Researcher: The target is a DUF5615 domain-containing protein from Lipacirellulaceae, with this sequence: MKILLDENVTHDLRHEITGHDCETVAYRGWRGIKNGELLQFAAAEGFDALVTNDTNLPYQQSQRNLPIAVIVLKAPSNDFEDIRPLVPKLLAAPDDLPKCRVTVVA

The starting design is a 91-residue minibinder: GKKKKKKKKKKKEEEEYLKKKFKIKKKMLLHIAKQLQKTASGKDKEKIKAIEELAKALSPNMSIEELKKAIELLKKLIKLLQKIIRKEYKQ

Structure prediction before any mutation:
């Protein structure tokens, strides 16, 4: 999969996501974009999924209109050490993730 | 004839796809440039400004051939902006 990490997800996490092409919002120069436009940019650039820690995203976006898969990381904090343990669960997710759906990893 | 009109309908669909692609790429370029102006050095600021001006000069009312060329130009300009980002990014 080609995975985009949202701007509030720690940059260091991209090194833990092995077996996938992983890029950050910051690396693409997409900081400060609202979630709707961010998803449109990601789809246009061939990303399969957005990984975010924004637990409000499901309430902000219609799942019917999602252009790519969205994975929400639910961790105690945004610290790398709190997010890193979720990586095995993220990598164990099936390659056939429902397109245009929100999946929560906790 | 009728086969030619069916090809014109496909050409119209291609035009709409390219217009959408153009609009997204232009929005992407202008957003990246705006973010870089906040952090870039004086030398890079002049380069970013020149790139912004080139992108802003591109009209959305273009033929299919012009749209293809404009999209390729926007891709190249985005790469130039992203090279500036890479200098600030520890990778």
């Amino acid at each position: 999969m080609k995975i985009l990490l949202d701007e509030n997800v720690t940059h260091d996490l991209r090194h833990e996501i092995t077996g996938h092409d992983c890029e950050t919002v910051a690396y693409r120069g997409w900081r400060g974009i609202k979630n709707g436009e961010l998803l449109q940019f990601a789809a246009a650039e061939g990303f399969d999924a957005l990984v975010t820690n924004d637990t409000n995203l499901p309430y902000q976006q219609s799942q019917r209109n999602l252009p790519i898969a969205v994975i929400v990381l639910k961790a105690p904090s945004n610290d790398f050490e709190d997010i890193r343990p979720l990586v095995p669960k993220l990598l164990a997710a099936p390659d056939d993730l429902p397109k245009c759906r929100v999946t929560v990893v906790a | 004839g009728k086969k030619k009109k069916k090809k014109k309908k496909k050409k119209k669909e291609e035009e709409e796809y390219l217009k959408k692609k153009f609009k997204i790429k232009k929005k992407m370029l202008l957003h990246i440039a705006k973010q870089l102006q906040k952090t870039a050095s004086g030398k890079d600021k002049e380069k970013i400004k020149a790139i912004e001006e080139l992108a802003k000069a591109l009209s959305p009312n273009m033929s299919i051939e012009e749209l293809k060329k404009a999209i390729e130009l926007l891709k190249k300009l985005i790469k130039l902006l992203q090279k500036i980002i890479r200098k600030e990014y520890k990778q």

Where do the two meet?

Modeller: The structures and the effects on binding all come from prediction, so they are plausible estimates and not measurements. The site centres on the target's aromatic Tyr27, Trp30 and Phe41 and its loop from Gly29 to Ile33.

On the binder's first helix, Ile24 and Lys27 rest against target Phe41, Lys25 forms a salt bridge with Glu45, and Met28 lies against Trp30, Phe41 and Glu45. Binder His31 and Ile32 cover the loop, with His31 hydrogen bonding to the backbone of target Arg31. On the third helix, binder Gln82 bonds to the backbone of target Arg28. Binder Ile85 and Arg86, joined by Tyr89 and Gln91 in the tail, gather around target Tyr27.

Researcher: True or false: Q82F makes the design a weaker binder.

Modeller: True, it is predicted to become weaker. Phenylalanine cannot make glutamine's hydrogen bond to the backbone of target Arg28 and only grazes that residue. Binder Ile85 also loses contact with target Tyr27. The ring seems to offer little in return for the lost bond.

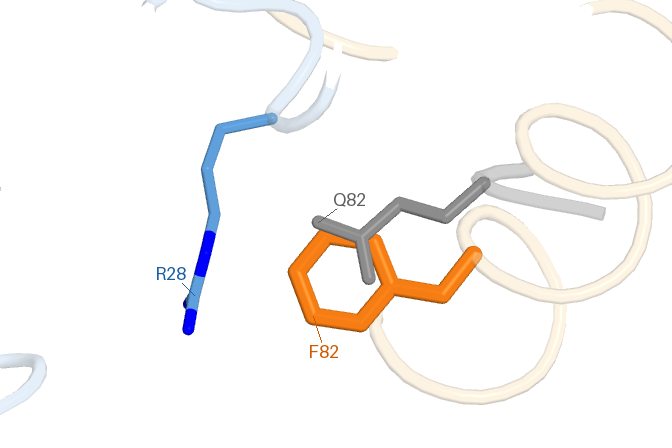
Q82F beside target Arg28, with the old side chain in gray, the new one in orange and the target in blue. Only one of the repeated predictions is pictured each time, with dashes for its possible hydrogen bonds; the text follows the consensus of the predictions, so the two can differ.

Researcher: Is binding enhanced in the mutant with I32E and I85L?

Modeller: No, the prediction has it diminished. Binder Glu32 gains a hydrogen bond to target Trp30 but gives up isoleucine's contact with Gly29, while binder position 85 shifts from target Tyr27 to Arg28. Partly burying a charge may cost more than the new bond repays, though the two edits cannot be separated.

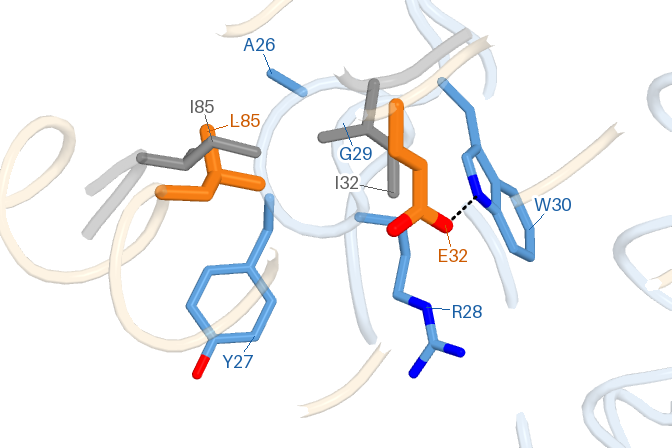
I32E and I85L with target Ala26 through Trp30.

Researcher: What do I24H, M28I, I85F and R86K together do to binding?

Modeller: They greatly weaken predicted binding. The original residues meet target Trp30, Phe41 and Glu45 from the first helix and Tyr27 from the third, so both parts of the interface change at once. The mutant has no reliable placement on the target, leaving no new contacts to show which edit is responsible.

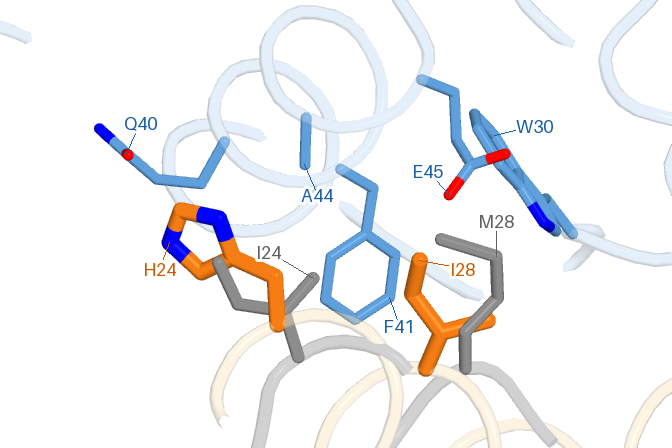
M28I and I24H near target Trp30, Phe41 and Glu45.

Researcher: Relative to the running best, would M28S, I32Q, Q82L and Y89F be expected to raise or lower binding?

Modeller: Lower it, most likely. Binder Ser28 hydrogen bonds to target Trp30 and still touches Phe41, but lacks methionine's reach to Glu45. Binder Gln32 picks up a bond to the backbone of target Arg28 as Leu82 loses one, and binder Phe89 lies against target Ala26 and Tyr27. Binder Arg86 also ends up near the like-charged target Arg28. Either that repulsion or the loss of nonpolar bulk on the first helix could contribute.

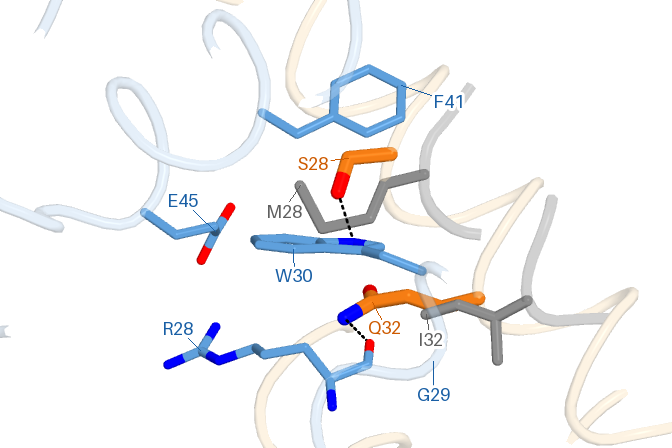
M28S and I32Q near target Arg28, Trp30, Phe41 and Glu45.

Researcher: Should the mutant with K25Y, I32F, Q82I and Y89L be considered a downgrade?

Modeller: Yes, a large predicted downgrade. The replaced residues engage target Glu45 and the stretch from Tyr27 to Trp30. With no dependable bound arrangement for the mutant, the contacts cannot assign blame among the four edits.

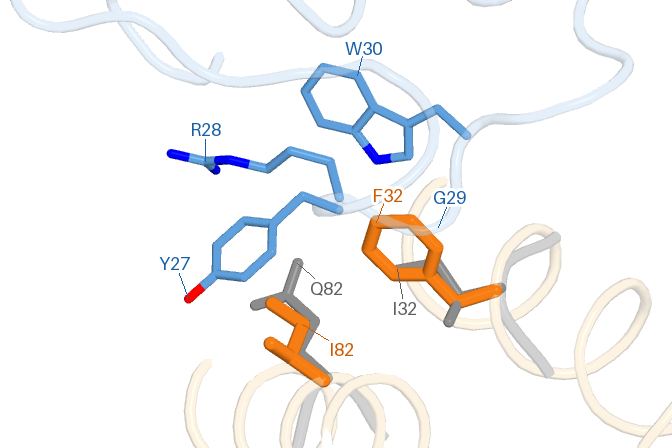
I32F and Q82I, laid onto the earlier design's pose, with target Tyr27 through Trp30.

Researcher: True or false: K19Q with Q91N weakens binding.

Modeller: False; predicted binding barely shifts. Binder position 19 has no lasting contact either way. The shorter Asn91 lets go of target Arg14 and Tyr27, and binder Ile85 also leaves Tyr27, suggesting that these contacts contribute little here. The starting design remains the running best.

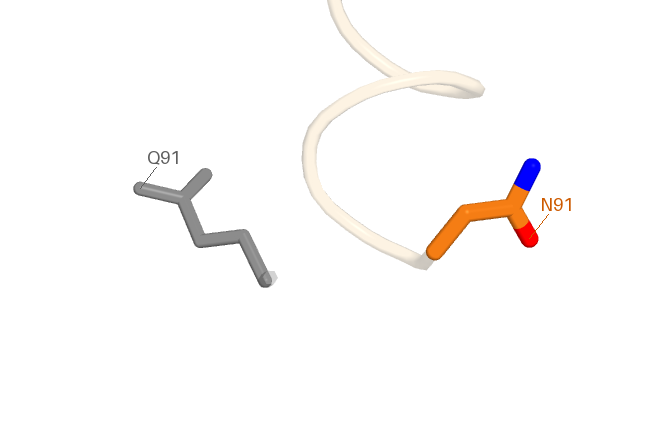
Q91N, with the old binder laid onto the new pose and no target residue close enough to draw.

Researcher: Does M28Y enhance binding?

Modeller: No, modelled binding is sharply diminished. Binder Met28 fits among target Trp30, Phe41 and Glu45, and this single edit leaves the binder without a trustworthy pose. The likely reading is that the space suits a flexible nonpolar chain and cannot accommodate a broad, rigid ring.

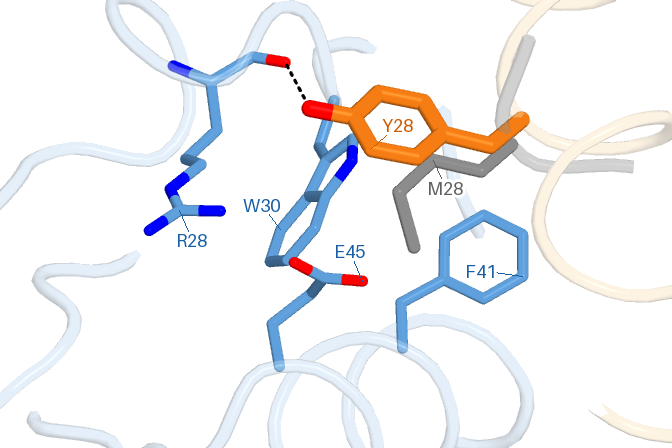
M28Y with target Arg28, Trp30, Phe41 and Glu45.

Researcher: What does K90R do to binding?

Modeller: Nothing notable; computed binding holds steady. One positive side chain replaces another in the binder's tail, and neither settles against the target. The contact between binder Ile85 and target Tyr27 disappears again, at no evident cost.

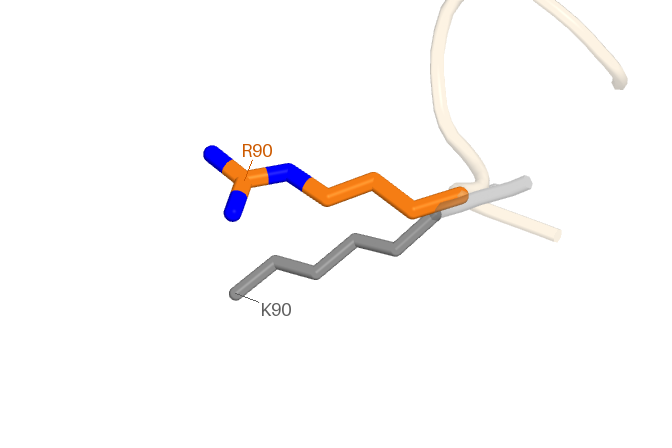
K90R, with no target residue close enough to draw.

Researcher: Would R86I be expected to raise or lower binding?

Modeller: Neither; it would likely leave binding unchanged. Binder Arg86 both leans on target Tyr27 and hydrogen bonds to it, whereas isoleucine keeps only the nonpolar contact. That bond therefore appears dispensable. No edit has been carried forward so far.

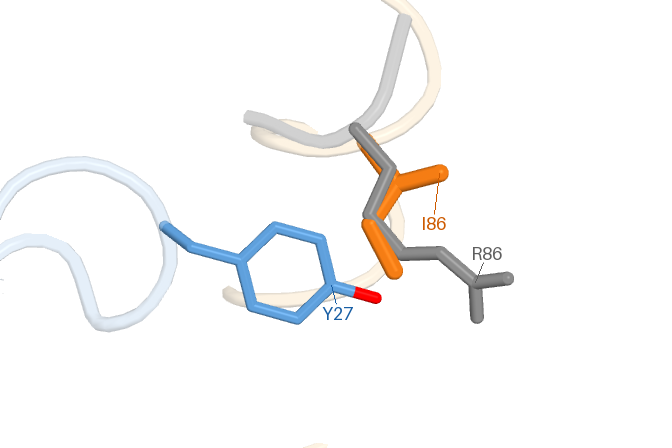
R86I beside target Tyr27.

Researcher: Should K25Y count as a downgrade from the running best?

Modeller: No, it is a predicted upgrade. In place of lysine's salt bridge to target Glu45, binder Tyr25 lies against Ala44 and Glu45 and hydrogen bonds to both, through the backbone in the case of Ala44. A ring with an anchored hydroxyl plausibly offers more than a flexible charge pair. The same edit appears in an earlier, much poorer combination, which shows how companions can hide a useful change. K25Y is carried forward.

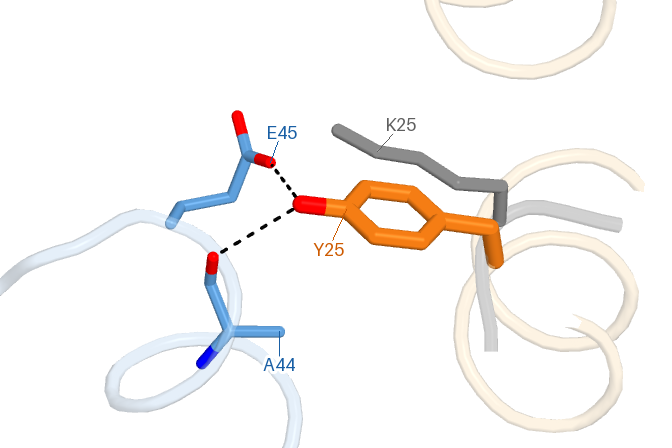
K25Y beside target Ala44 and Glu45.

Researcher: True or false: adding K27I and I32Q makes a weaker binder.

Modeller: True, it is expected to become weaker. In the running best, binder Lys27 forms a salt bridge with target Glu37 and touches Phe41; isoleucine keeps only the latter contact. Binder Gln32 still covers target Gly29 and Trp30, but binder Gln82 loses its bond to the Arg28 backbone. Those losses or the greater polarity at position 32 may be responsible.

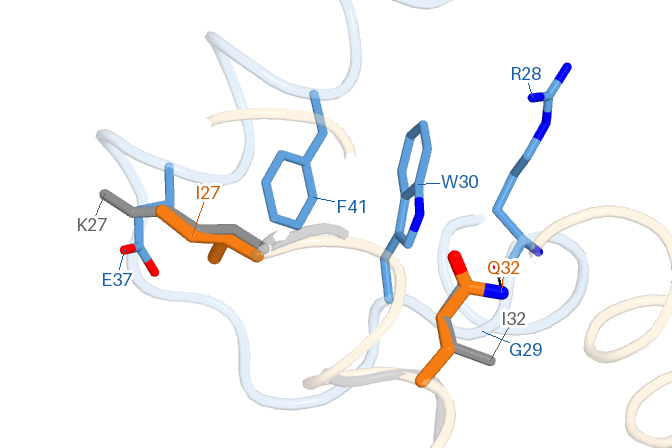
I32Q and K27I near target Gly29, Trp30, Glu37 and Phe41.

Researcher: Is binding enhanced by Q35N?

Modeller: No, it is essentially unaltered in the prediction. Gln35, on the binder's first helix, only brushes target Arg31, while asparagine hydrogen bonds to the backbone of Gly29 and Arg31. The new bonds may just repay the cost of taking those groups away from water. The edit is not kept here.

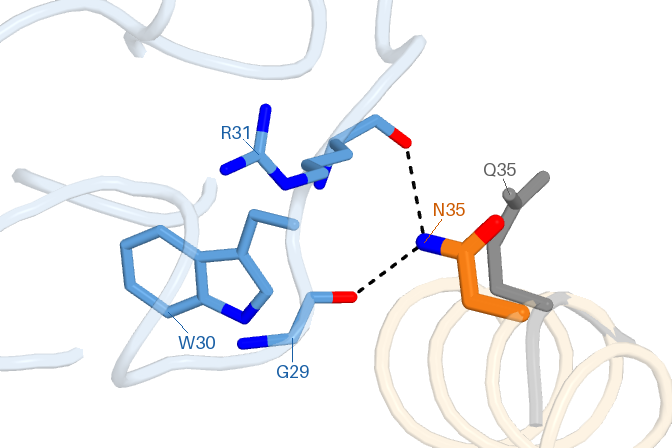
Q35N with target Gly29, Trp30 and Arg31.

Researcher: What does R86H do to binding?

Modeller: Very little, as modelled. Histidine stays against target Tyr27 and hydrogen bonds to its backbone. Together with R86I, this suggests that binder position 86 accepts quite different side chains that maintain contact with the tyrosine. The running best is unchanged.

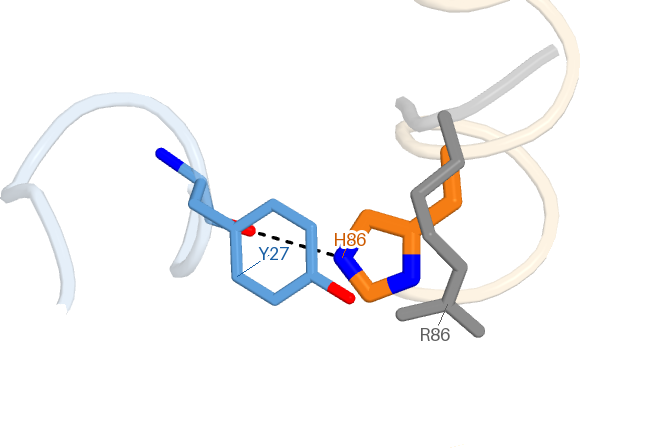
R86H beside target Tyr27.

Researcher: Would K27L, N61S, I85V and R86H together be expected to raise or lower binding?

Modeller: Raise it, most likely. Binder Leu27 trades the salt bridge with target Glu37 for close contact with that residue, while staying on Phe41. Binder Val85 settles against target Gly29, where isoleucine only skims the surface. Binder His86 holds target Tyr27 as it does alone, and loop position 61 has no persistent contact before or after. Binder Ile24 and His31 also gain contacts with target Gln40 and Gly32, respectively. A closer overall fit may explain the gain, but no single edit can claim it. All four are carried forward.

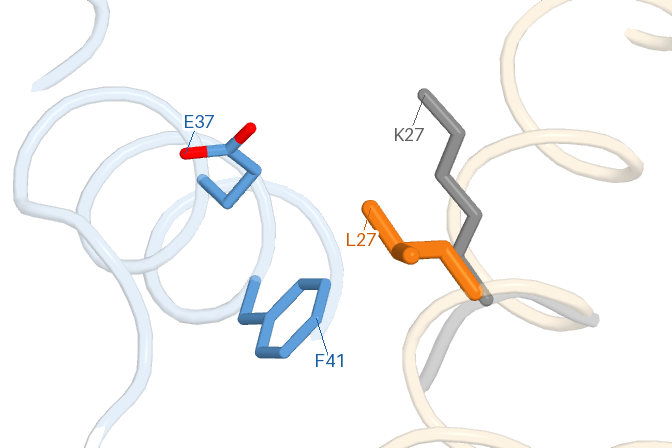
K27L beside target Glu37 and Phe41.

Researcher: On this new running best, is Q35N a downgrade?

Modeller: No, the prediction makes it a lateral move. Binder Asn35 again replaces a glancing contact with bonds to the backbone of target Gly29 and Arg31, while binder His31 loses touch with target Gly32. The extra bonds bring no clear benefit, and the edit is left out.

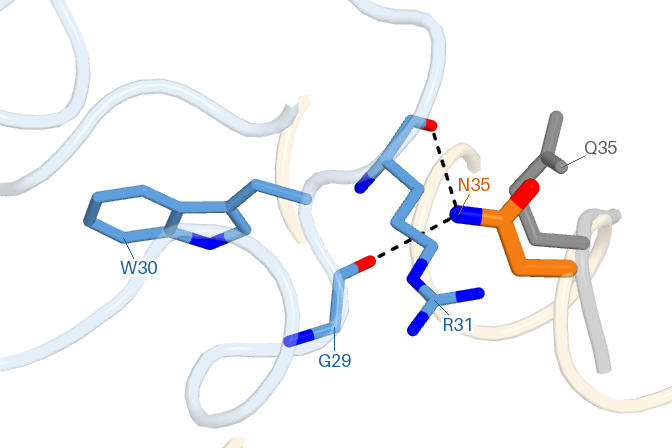
Q35N near target Gly29, Trp30 and Arg31.

Researcher: True or false: L27A, H31R, A70G and I78V together weaken binding.

Modeller: False; computed binding hardly moves. Binder Ala27 keeps target Phe41 but no longer reaches Glu37. The arginine at binder position 31 forms a salt bridge with that glutamate and touches Ile33 and Phe41, giving up histidine's contacts with Trp30, Gly32 and the backbone of target Arg31. Binder Gln35 now bonds to that backbone, and third-helix positions 70 and 78 make no steady contact. Gains and losses may cancel, and none of these edits is kept.

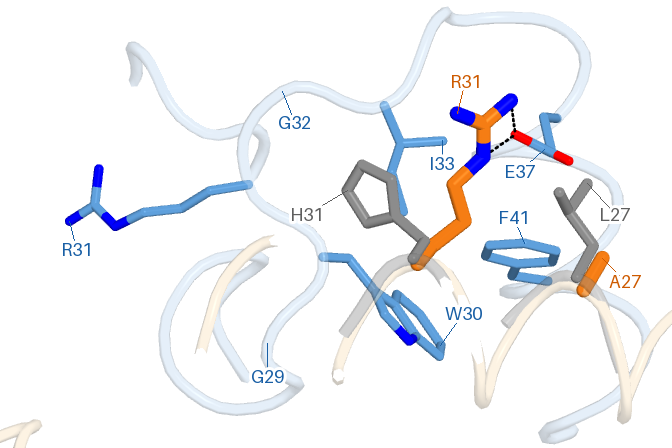
H31R and L27A near target Trp30, Ile33, Glu37 and Phe41.

Researcher: Is binding enhanced in the mutant with Y25L, L27Y, M28N and I32V?

Modeller: No, it is predicted to be greatly diminished. Binder Leu25 loses tyrosine's hydrogen bonds and scarcely reaches target Ala44 and Glu45. Binder Asn28 bonds to target Trp30 but leaves Glu45, binder Val32 falls short of Trp30, and binder His31 loses Gly32. The new tyrosine at binder position 27 retains leucine's partners. Several thinned contacts along the first helix probably add up.

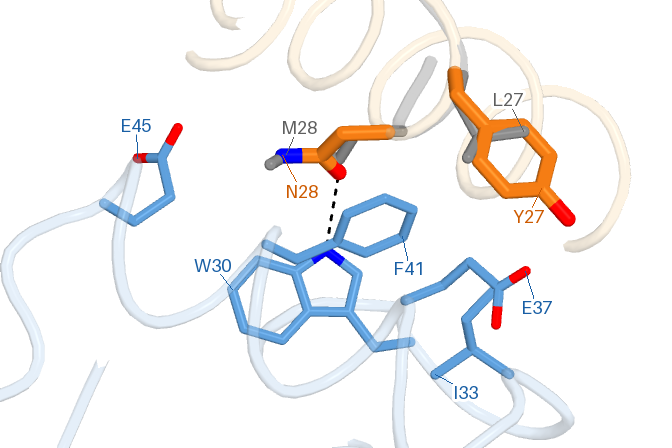
M28N and L27Y near target Trp30, Glu37, Phe41 and Glu45.

Researcher: What do Q35N and K90P together do to binding?

Modeller: They strengthen predicted binding. Binder Asn35 makes its familiar bonds to the backbone of target Gly29 and Arg31, and Pro90 just grazes target Tyr27, where lysine has no steady partner. Binder Tyr89 now lies against target Arg31 and hydrogen bonds to it, and binder Gln91 bonds to the backbone of target Cys22, although His31 loses target Gly32. Since Q35N alone is neutral on this background, the proline appears necessary, whether alone or in cooperation with it. Its restricted backbone may position the neighbouring tail residues. Both edits are carried forward.

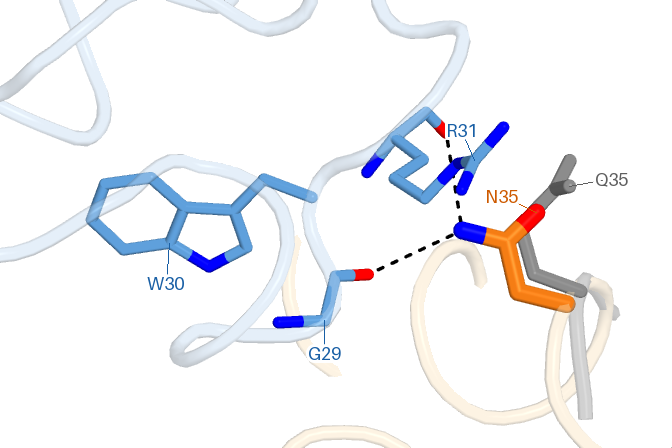
Q35N beside target Gly29, Trp30 and Arg31.

Researcher: Should Y25W with P90D be considered a downgrade from the running best?

Modeller: Yes, a downgrade as modelled. Binder Trp25 still covers target Ala44 and Glu45 but makes neither of tyrosine's hydrogen bonds. Binder Asp90 has no stable contact, and its neighbours Tyr89 and Gln91 lose target Arg31 and Glu23, respectively, though binder Val85 gains target Tyr27. This fits roles for both the hydroxyl and the proline without separating them.

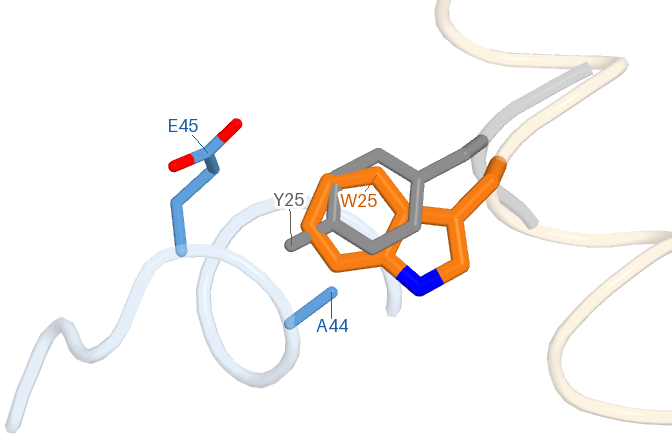
Y25W beside target Ala44 and Glu45.

Researcher: Which design is best overall?

Modeller: The one carrying K25Y, K27L, Q35N, N61S, I85V, R86H and K90P. It is predicted to bind far better than the start, with a confidently modelled interface. Its sequence is: GKKKKKKKKKKKEEEEYLKKKFKIYKLMLLHIAKNLQKTASGKDKEKIKAIEELAKALSPSMSIEELKKAIELLKKLIKLLQKIVHKEYPQ

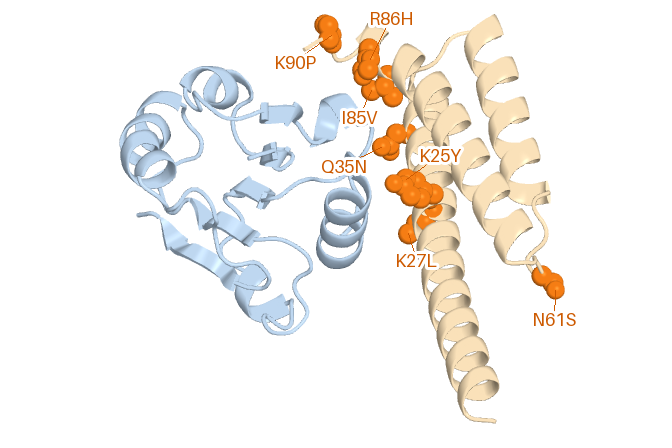
The whole final complex, with the target in pale blue, the binder in pale orange and side chains that differ from the start as orange spheres.

Researcher: What does this target want from a binder?

Modeller: The predictions favor a largely nonpolar helix face over target Trp30 and Phe41, made of binder Ile24, Leu27, Met28 and Ile32, with flexible methionine at its centre. Beside it, they favor tyrosine at binder position 25, which both covers and hydrogen bonds to target Ala44 and Glu45.

Polar binder residues His31, Asn35 and Gln82 meet the target's backbone between Arg28 and Arg31, though Asn35 alone adds no predicted strength. Binder position 86 tolerates arginine, isoleucine or histidine against target Tyr27. Valine at 85 and proline at 90 belong to favored combinations, the proline perhaps by presenting binder Tyr89 and Gln91 to the target.

The predictions argue most directly against tyrosine at binder position 28 and phenylalanine at 82. With less certainty, because those edits come in groups, they also disfavor small polar residues at 28, replacing Ile32, and giving up the tyrosine hydroxyl at 25.